# Designing an antibody Fv against a MoaD/ThiS family protein

The target is a MoaD/ThiS family protein from Hellea: MITILFFGNLGDIFPTMEISLPPSVITIEDLTLWLSENMFISEKTLLKKGNRISINKNIITGNVSLKDGDEIAFMSPLSGG

The starting Fv, with heavy chain (HC) and light chain (LC) each numbered sequentially: VH: EVQLLESGPELVRLGASVKVSCKASGYTFTTHAIYWVKQSHGKSLEWIGYIIAYFDVASYNQKFKGKATLTVDKSSSTAFMHLNSLTSEDSAVYYCARREVSEEKMGLKDYWGQGTSVTVSS VL: DIVMTQAAPSVPVTPGESVSISCRSSKSLLFEDGNTYLYWFLQRPGQSPQLLIYRNSNRASGVPDRFSGSGSGTAFTLRISKVEAEDVGVYYCMQTFEDSYTFGGGTKLDVK

Computed backbone of the complex, before any changes:
């Protein structure tokens, strides 16, 4: 079971998601493809320049492995209001 | 196995409404969006929109805003498309479909309903 | 809306030969992430469409390797090598670069 959080502009559209980790999803790149193709939560939106990804509250770069219990956050920059 | 079973053919009058159903089986309904495609005269395909069952959130091609409304019933694993104010240009075959990332090869696969013929008569 | 153009409504081919089907977009489909948001579908006579190629060059699960996609920016090609009788049907390109997804008009493959 993994938890997927959306913050900033993404959080205005998508609530928190809890899903069983599909066997085909091993890395963060696998997860973004899965979200894009299975749920139309577009990789273009998730990976837009300036967006960040954290796993268990640690900002990540590159293609990091996922495990059961992970908390993944997709974060868009907040506008200054 | 994964199936999407659409409701039967519809013959409807100008100005009426129609509701097409798409009953899903063989997978966890909430983990995949259902999308809808229109095919006029067996020629071109047009994207209508999709609905994310997990969130009950729909998105529409601009052309179909105000014409189509997408909903789901999670308890029956069924997606619905409602078309209002029907005209002859709404006569078409309407498909529901879904995609998945294949578990074995990380490739994409899709599944389509058999299509629902809607004929609008005066 | 991005206009997808398949200039040839039909392409004849002899079984065992190769064929290419072209598609052009009115706007580049290459995004900042390096992905090209172009898809190919086949609709065999009397059947629903099925996905053949996703993101320009990736074969869908179960699609034979005689099907390949290529292209850049605004010009795309589906190539079918060693065409078989069951390859008959209409081939559609589709873009998902913008939220209003659009299809090409289709190209019918006439297997002689």
């Amino acid at each position: 079971m993994i938890t997927i959080l959306f913050f900033g502009n993404l959080g205005d559209i998508f609530p928190t998601m809890e899903i069983s980790l599909p066997p085909s999803v091993i890395t963060i790149e696998d997860l973004t493809l899965w979200l894009s193709e299975n749920m139309f939560i577009s990789e273009k939106t998730l990976l837009k320049k300036g967006n960040r990804i954290s796993i268990n509250k640690n900002i990540i770069t590159g293609n990091v492995s996922l495990k059961d219990g992970d908390e993944i956050a997709f974060m868009s920059p907040l506008s200054g209001g | 196995e994964v199936q999407l079973l659409e409701s039967g053919p519809e013959l409807v009058r100008l100005g009426a409404s129609v509701k097409v159903s798409c009953k899903a089986s063989g997978y966890t309904f909430t983990t995949h969006a259902i999308y809808w495609v229109k095919q006029s005269h067996g020629k071109s395909l047009e994207w209508i929109g999709y609905i994310i069952a997990y969130f009950d959130v729909a998105s529409y091609n601009q052309k179909f805003k105000g014409k189509a409304t997408l909903t789901v019933d999670k308890s029956s694993s069924t997606a619905f498309m409602h078309l209002n104010s029907l005209t002859s240009e709404d006569s078409a075959v309407y498909y529901c479909a879904r995609r998945e990332v294949s578990e074995e090869k990380m490739g994409l696969k899709d599944y389509w309903g058999q299509g629902t013929s809607v004929t609008v008569s005066s | 809306d991005i206009v997808m153009t398949q200039a040839a409504p039909s392409v004849p081919v002899t079984p065992g030969e190769s064929v290419s089907i072209s598609c052009r977009s009115s706007k580049s489909l290459l995004f900042e992430d390096g992905n090209t948001y172009l898809y190919w579908f086949l609709q065999r006579p009397g059947q629903s469409p099925q996905l053949l190629i996703y993101r320009n060059s990736n074969r869908a699960s179960g699609v034979p390797d005689r099907f390949s996609g290529s292209g850049s920016g605004t010009a795309f090609t589906l190539r079918i090598s060693k065409v078989e009788a069951e390859d008959v049907g209409v081939y559609y390109c589709m873009q998902t670069f913008e939220d209003s997804y659009t299809f090409g008009g289709g190209t019918k493959l006439d297997v002689k």

Every structure and outcome here comes from computation, and no affinity has been measured.

## 1. HC S102D and LC Y37Q

Q: How does predicted binding shift, if at all, with HC S102D and LC Y37Q?

A: It hardly shifts, and the parent stays. In CDR-H3, S102 only grazes target S24, and aspartate finds no steady partner. In CDR-L1, Y37 packs against target K44, whereas glutamine just brushes target N9. The mutant adopts a different pose, so the tie says little about what either position needs.

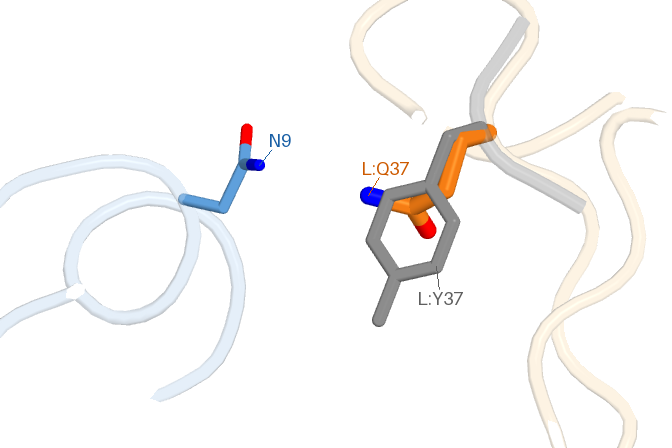
LC Y37Q near target N9, with the old binder laid onto the new pose, the old side chain gray, the new one orange and the target blue. Dashes in these pictures mark polar contacts in a single prediction; only those that persist from model to model count as bonds in the text.

## 2. LC F31L and LC Y101P

Q: Is binding predicted to be tighter or looser after LC F31L and LC Y101P?

A: Far looser, so neither is kept. In the parent, F31 of CDR-L1 rests on target K44, and Y101 of CDR-L3 on target F40. The mutant cannot be placed reliably. Removing two aromatic surfaces may explain this, though proline could also distort CDR-L3.

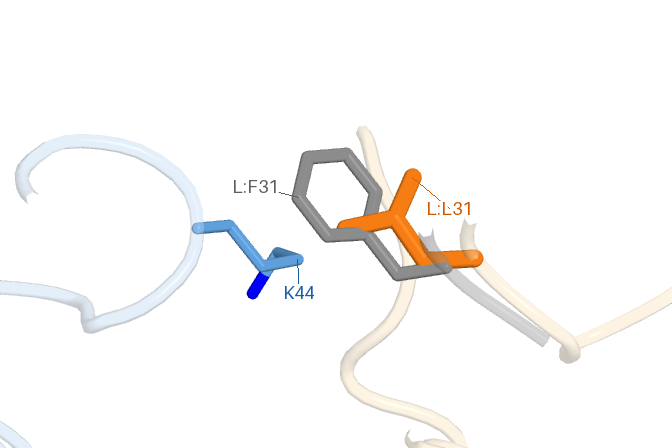
LC F31L near target K44, with the mutant laid onto the parent's pose.

## 3. HC Y50F and HC R99D

Q: Do HC Y50F and HC R99D impair predicted binding?

A: Yes, severely, and the parent stands. Y50 in CDR-H2 packs on target F40, and R99 in CDR-H3 forms a salt bridge with target E37. No trustworthy pose emerges for the mutant. Phenylalanine preserves the ring, so the likelier culprit is D99, which would set one acid against another.

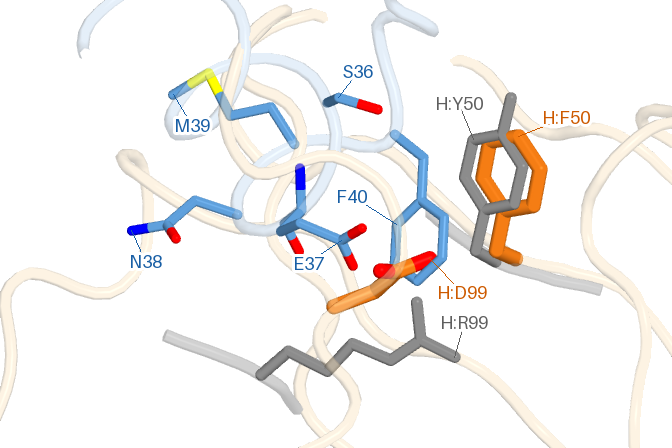
HC Y50F and R99D near target S36 to F40, with the mutant laid onto the parent's pose.

## 4. HC T30L and HC V101H

Q: True or false: relative to the parent, HC T30L with HC V101H is predicted to favor binding.

A: False; the pair is predicted to disfavor it and is dropped. T30 in CDR-H1 has only a glancing contact with target M39. V101 in CDR-H3 lies against target W34, and its backbone hydrogen-bonds to target N38. The larger, more polar histidine may fit poorly there, but the mutant's pose is too uncertain to tell.

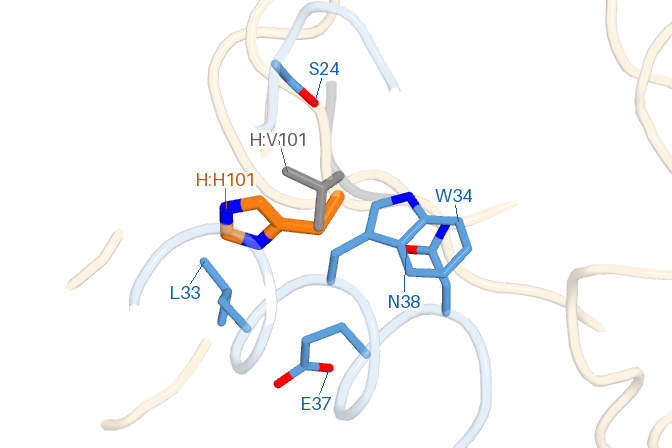
HC V101H near target S24, L33, W34, E37 and N38, with the mutant laid onto the parent's pose.

## 5. HC E103P and LC D33N

Q: Do HC E103P and LC D33N reduce the predicted affinity?

A: No, it seems to increase greatly, and this mutant becomes the parent. D33 in CDR-L1 sits close to target E43, a like charge. Asparagine has a similar shape without the charge and hydrogen-bonds to E43, as LC N35 and Y37 now do too.

In CDR-H3, E103 packs on target P23, while proline only skims P23 and S24. Nearby HC V101 gains packing on S24. Relief of repulsion is the clearest explanation, although proline may also help by stiffening its loop.

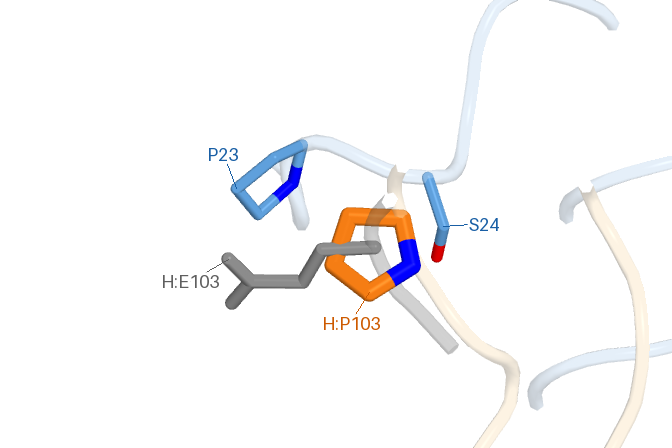
HC E103P beside target P23 and S24.

## 6. HC R99L and LC T96I

Q: What's the predicted binding outcome of HC R99L and LC T96I?

A: A large reduction, so both are discarded. Leucine cannot replace the salt bridge from R99 to target E37, and LC Y39 loses its packing on E37 too. In CDR-L3, the backbone of T96 hydrogen-bonds to target K44, but isoleucine merely grazes target S36. New packing by LC F31 on target L47 and LC F97 on K44 apparently cannot offset these losses.

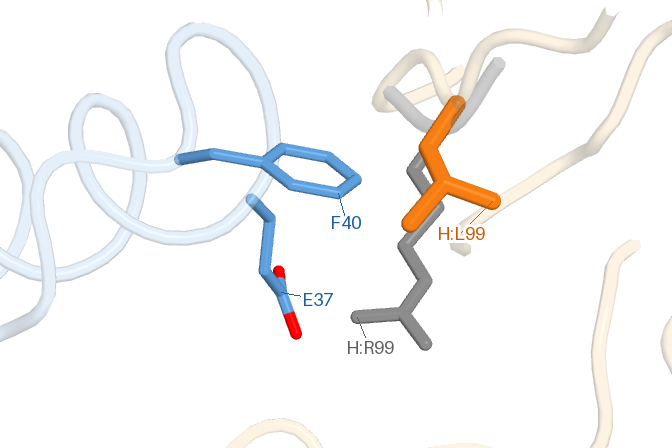
HC R99L beside target E37 and F40.

## 7. LC F31Y and LC F97Y

Q: How, if at all, do LC F31Y and LC F97Y shift predicted binding?

A: They leave it about level, and the parent is retained. Y31 packs on target K44 just as phenylalanine does. F97 in CDR-L3 scarcely meets K44, while Y97 makes a backbone hydrogen bond to it. Meanwhile, LC N33 loses its bond to target E43. The added hydroxyls seem tolerated, with gain and loss perhaps cancelling.

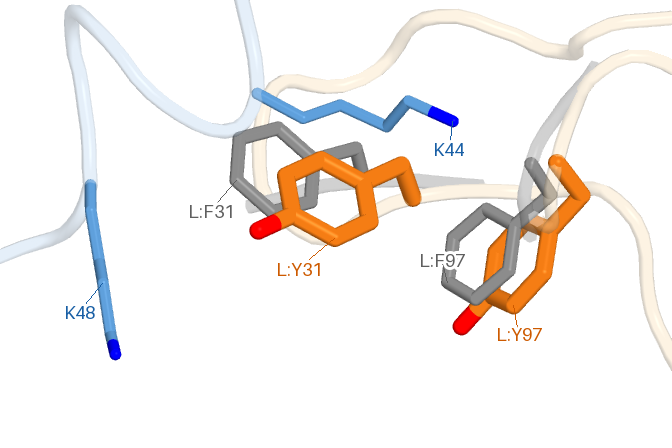
LC F31Y and F97Y beside target K44 and K48.

## 8. HC T31L and LC E32Y

Q: Tighter or looser predicted binding after HC T31L and LC E32Y?

A: Tighter, and both mutations are carried forward. In CDR-H1, T31 now has only faint contacts, whereas leucine packs on target W34. In CDR-L1, E32 barely reaches target K49. Tyrosine packs along target K48 and K49 and hydrogen-bonds to the backbone of L47 and K49.

An acid might seem the natural partner for lysines, but their long hydrocarbon stems also suit a ring. LC F31 and F97 gain packing on target L47 and K44 respectively, while HC H32 stops packing on target N38. Either mutation could contribute to the gain.

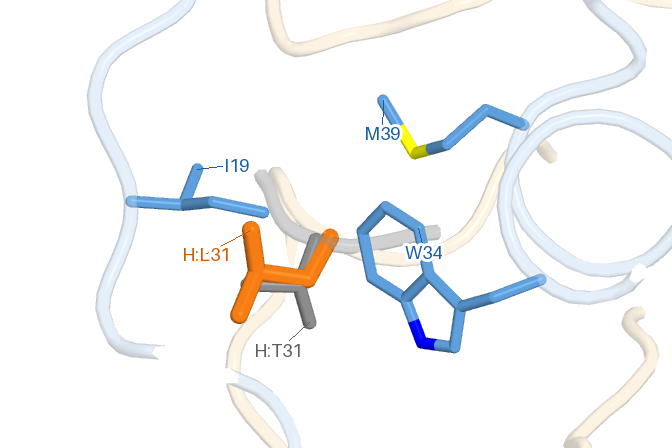
HC T31L beside target I19, W34 and M39.

## 9. HC L108S and LC F97L

Q: Do HC L108S and LC F97L impair modelled binding?

A: Yes, it is impaired, and the parent holds. L108 in CDR-H3 packs on target L33 and E37. Serine keeps E37 and adds a hydrogen bond to it, but gives up L33. LC L97 loses most of the ring's contact with target K44. Despite a few new contacts elsewhere, HC V101 also leaves target S24, and LC Y39 stops packing on E37. Lost packing probably outweighs the additions.

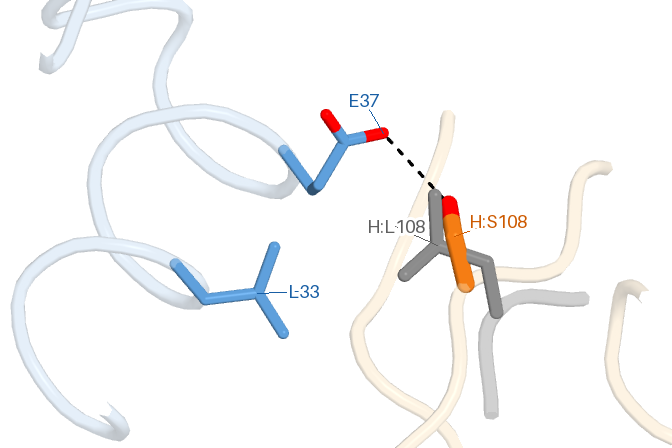
HC L108S beside target L33 and E37.

## 10. HC Y54N and LC N35D

Q: True or false: HC Y54N with LC N35D is expected to favor binding over the parent.

A: False; it is expected to disfavor binding strongly, and neither is adopted. Y54 in CDR-H2 covers target M17, I19 and M39 and hydrogen-bonds to the backbone of target E18. The shorter asparagine holds none of these. In CDR-L1, D35 replaces a hydrogen bond to target E43 with a like-charge encounter, and LC N33 loses its bond there too. Both changes plausibly hurt.

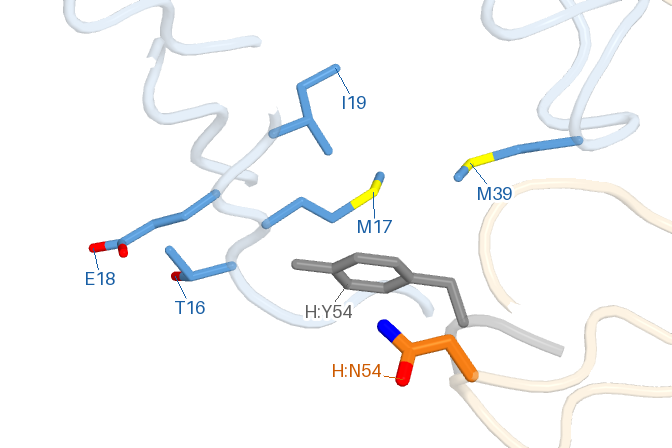
HC Y54N beside target T16 to I19 and M39.

## 11. HC V101A and HC L108M

Q: Do HC V101A and HC L108M reduce the computed affinity?

A: Yes, it seems to decrease, so the parent continues. Alanine keeps the packing on target W34 and the backbone bond to target N38, but loses valine's reach to target S24 and L33. Methionine touches target L33 and E37 as leucine does. The smaller side chain at 101 is thus the more visible cause, though methionine's flexibility may carry a cost.

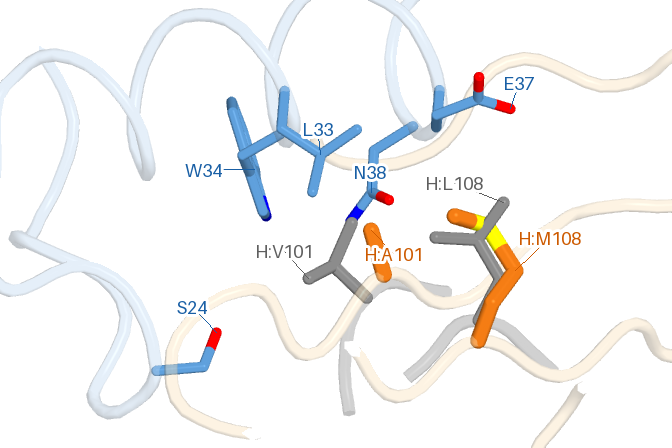
HC V101A and L108M beside target S24, L33, W34, E37 and N38.

## 12. HC Y54H and LC F31W

Q: What's the expected binding outcome of HC Y54H and LC F31W?

A: A reduction, and the pair is set aside. Histidine still packs on target M17 and M39, but misses I19 and the E18 backbone. Tryptophan keeps target K44 and L47 and adds E43. However, LC Y32 loses its packing on target K48, and the backbone bond to K44 passes from LC T96 to F97. Histidine may be too short, or tryptophan may crowd its neighbours.

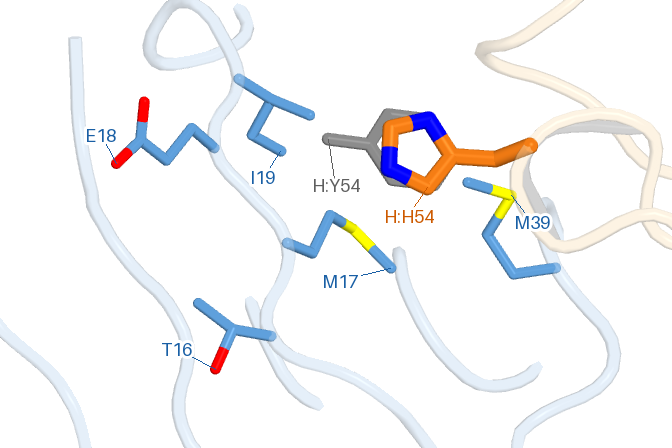
HC Y54H beside target T16 to I19 and M39.

## 13. HC V101A and LC Y32E

Q: Which way, if any, does predicted binding shift with HC V101A and LC Y32E?

A: It shifts sharply downward, and the parent is unchanged. A101 retains the backbone bond to target N38 but none of valine's packing. Restoring glutamate at LC 32 gives up every steady contact that tyrosine makes with target L47 to K49. The fall exceeds that of mutant 11, which also carries V101A. This suggests that Y32 matters, although neither mutant isolates it.

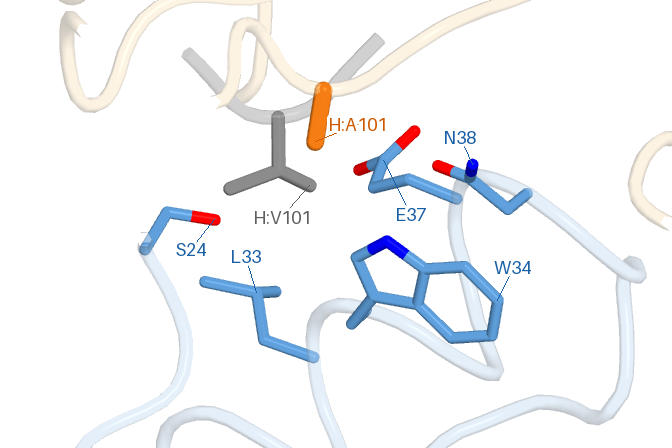
HC V101A beside target S24, L33, W34, E37 and N38.

## 14. HC H32L and HC M106H

Q: Is modelled binding tighter or looser after HC H32L and HC M106H?

A: Neither, really, so the parent remains. In CDR-H1, leucine loses the hydrogen bond from H32 to target N38. Position 106 in CDR-H3 has no steady contact before or after. HC A33 also loses its backbone bond to N38, and HC L31 and Y54 shed some packing, while HC F55 and R99 gain some. The contacts do not readily explain the tie.

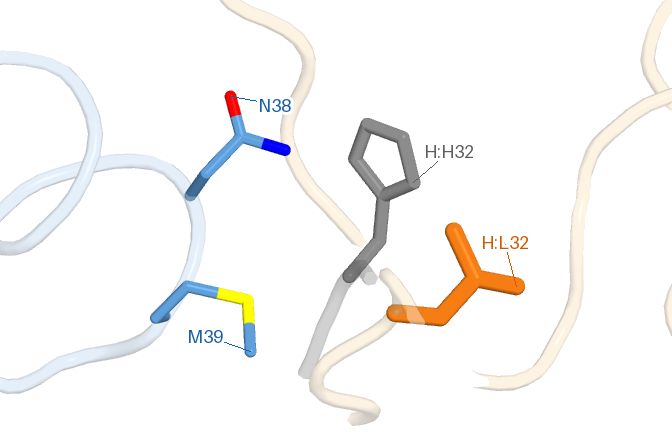
HC H32L beside target N38 and M39.

## 15. HC L31E and HC R99F

Q: Are HC L31E and HC R99F predicted to impair binding?

A: Yes, they are, and neither goes forward. Glutamate only brushes target W34, where leucine packs. F99 lies against target E37 and F40 but cannot form a salt bridge. All three replacements for R99 occur in mutants that fare worse, which points to a need for its charge, though each comes with a second mutation.

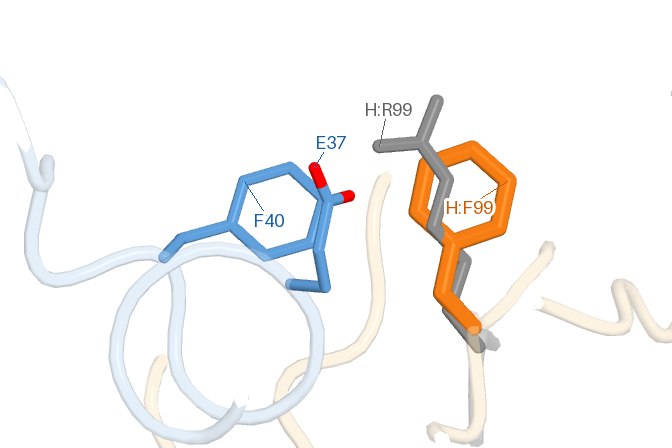
HC R99F beside target E37 and F40.

## 16. HC A53P and LC T96D

Q: True or false: relative to the parent, HC A53P with LC T96D is predicted to favor binding.

A: True, and both are kept. D96 preserves threonine's backbone bond to target K44 and adds a salt bridge to it. That attraction apparently outweighs a nearby like charge, target E37. Position 53 in CDR-H2 makes no steady contact as alanine or proline, so any help would be indirect, perhaps through loop shape. HC H32 and R99 gain packing on target N38 and E37 respectively, while LC R55 loses a hydrogen bond to target S36.

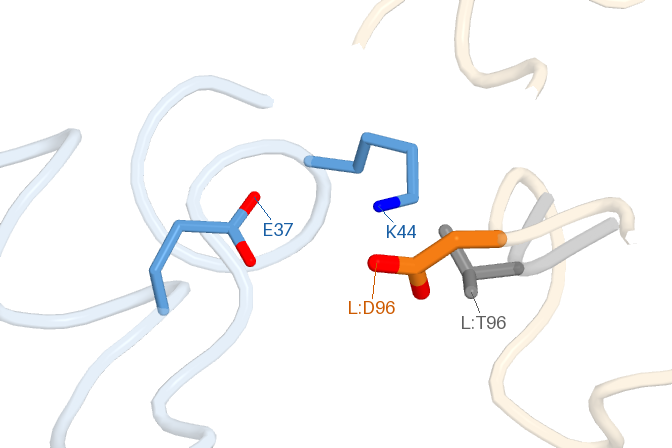
LC T96D beside target E37 and K44.

## The best design

Mutant 16 is the best overall, with a confidently modelled interface and far better predicted binding than the start. It carries HC T31L, A53P and E103P, and LC E32Y, D33N and T96D.

Its sequence is: VH: EVQLLESGPELVRLGASVKVSCKASGYTFTLHAIYWVKQSHGKSLEWIGYIIPYFDVASYNQKFKGKATLTVDKSSSTAFMHLNSLTSEDSAVYYCARREVSPEKMGLKDYWGQGTSVTVSS VL: DIVMTQAAPSVPVTPGESVSISCRSSKSLLFYNGNTYLYWFLQRPGQSPQLLIYRNSNRASGVPDRFSGSGSGTAFTLRISKVEAEDVGVYYCMQDFEDSYTFGGGTKLDVK

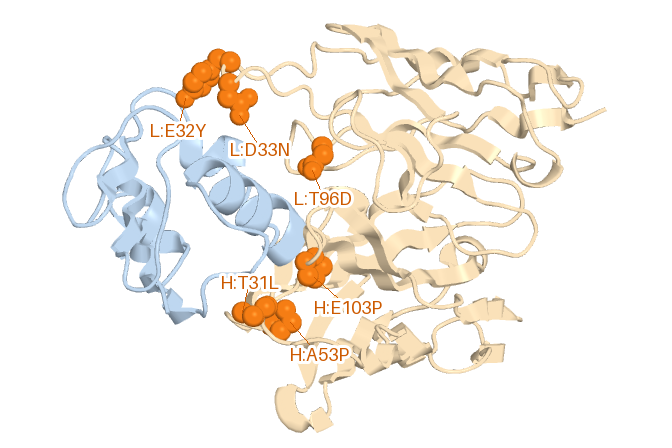
The whole final complex, with the target pale blue, the binder pale orange and side chains that differ from the start as orange spheres.

## What this target wants

The predictions favor matching charges one residue at a time, although paired mutations make each assignment an inference. Target E37 is best met by arginine at HC 99, supported by LC R55 and Y39. Target E43 suits neutral hydrogen-bond donors at LC N33, N35 and Y37, alongside the charge of R55. Target K44 accepts aspartate at LC 96, with rings at LC 31 and 97 along its stem. The target's L47 to K49 stretch favors tyrosine at LC 32.

Around these, the predictions favor nonpolar packing. HC Y54 and F55 cover the patch around target M17, and HC Y35, HC Y50 and LC Y101 gather at target F40. HC V101 fits against target S24, L33 and W34, with HC L31 also on W34 and leucine preferred at HC 108. Prolines at HC 53 and 103 accompany gains without a demonstrated role of their own.

The predictions argue against acids at LC 32, 33 or 35, removing the charge at HC 99, shrinking HC Y54 or V101, and stripping rings from the LC loops.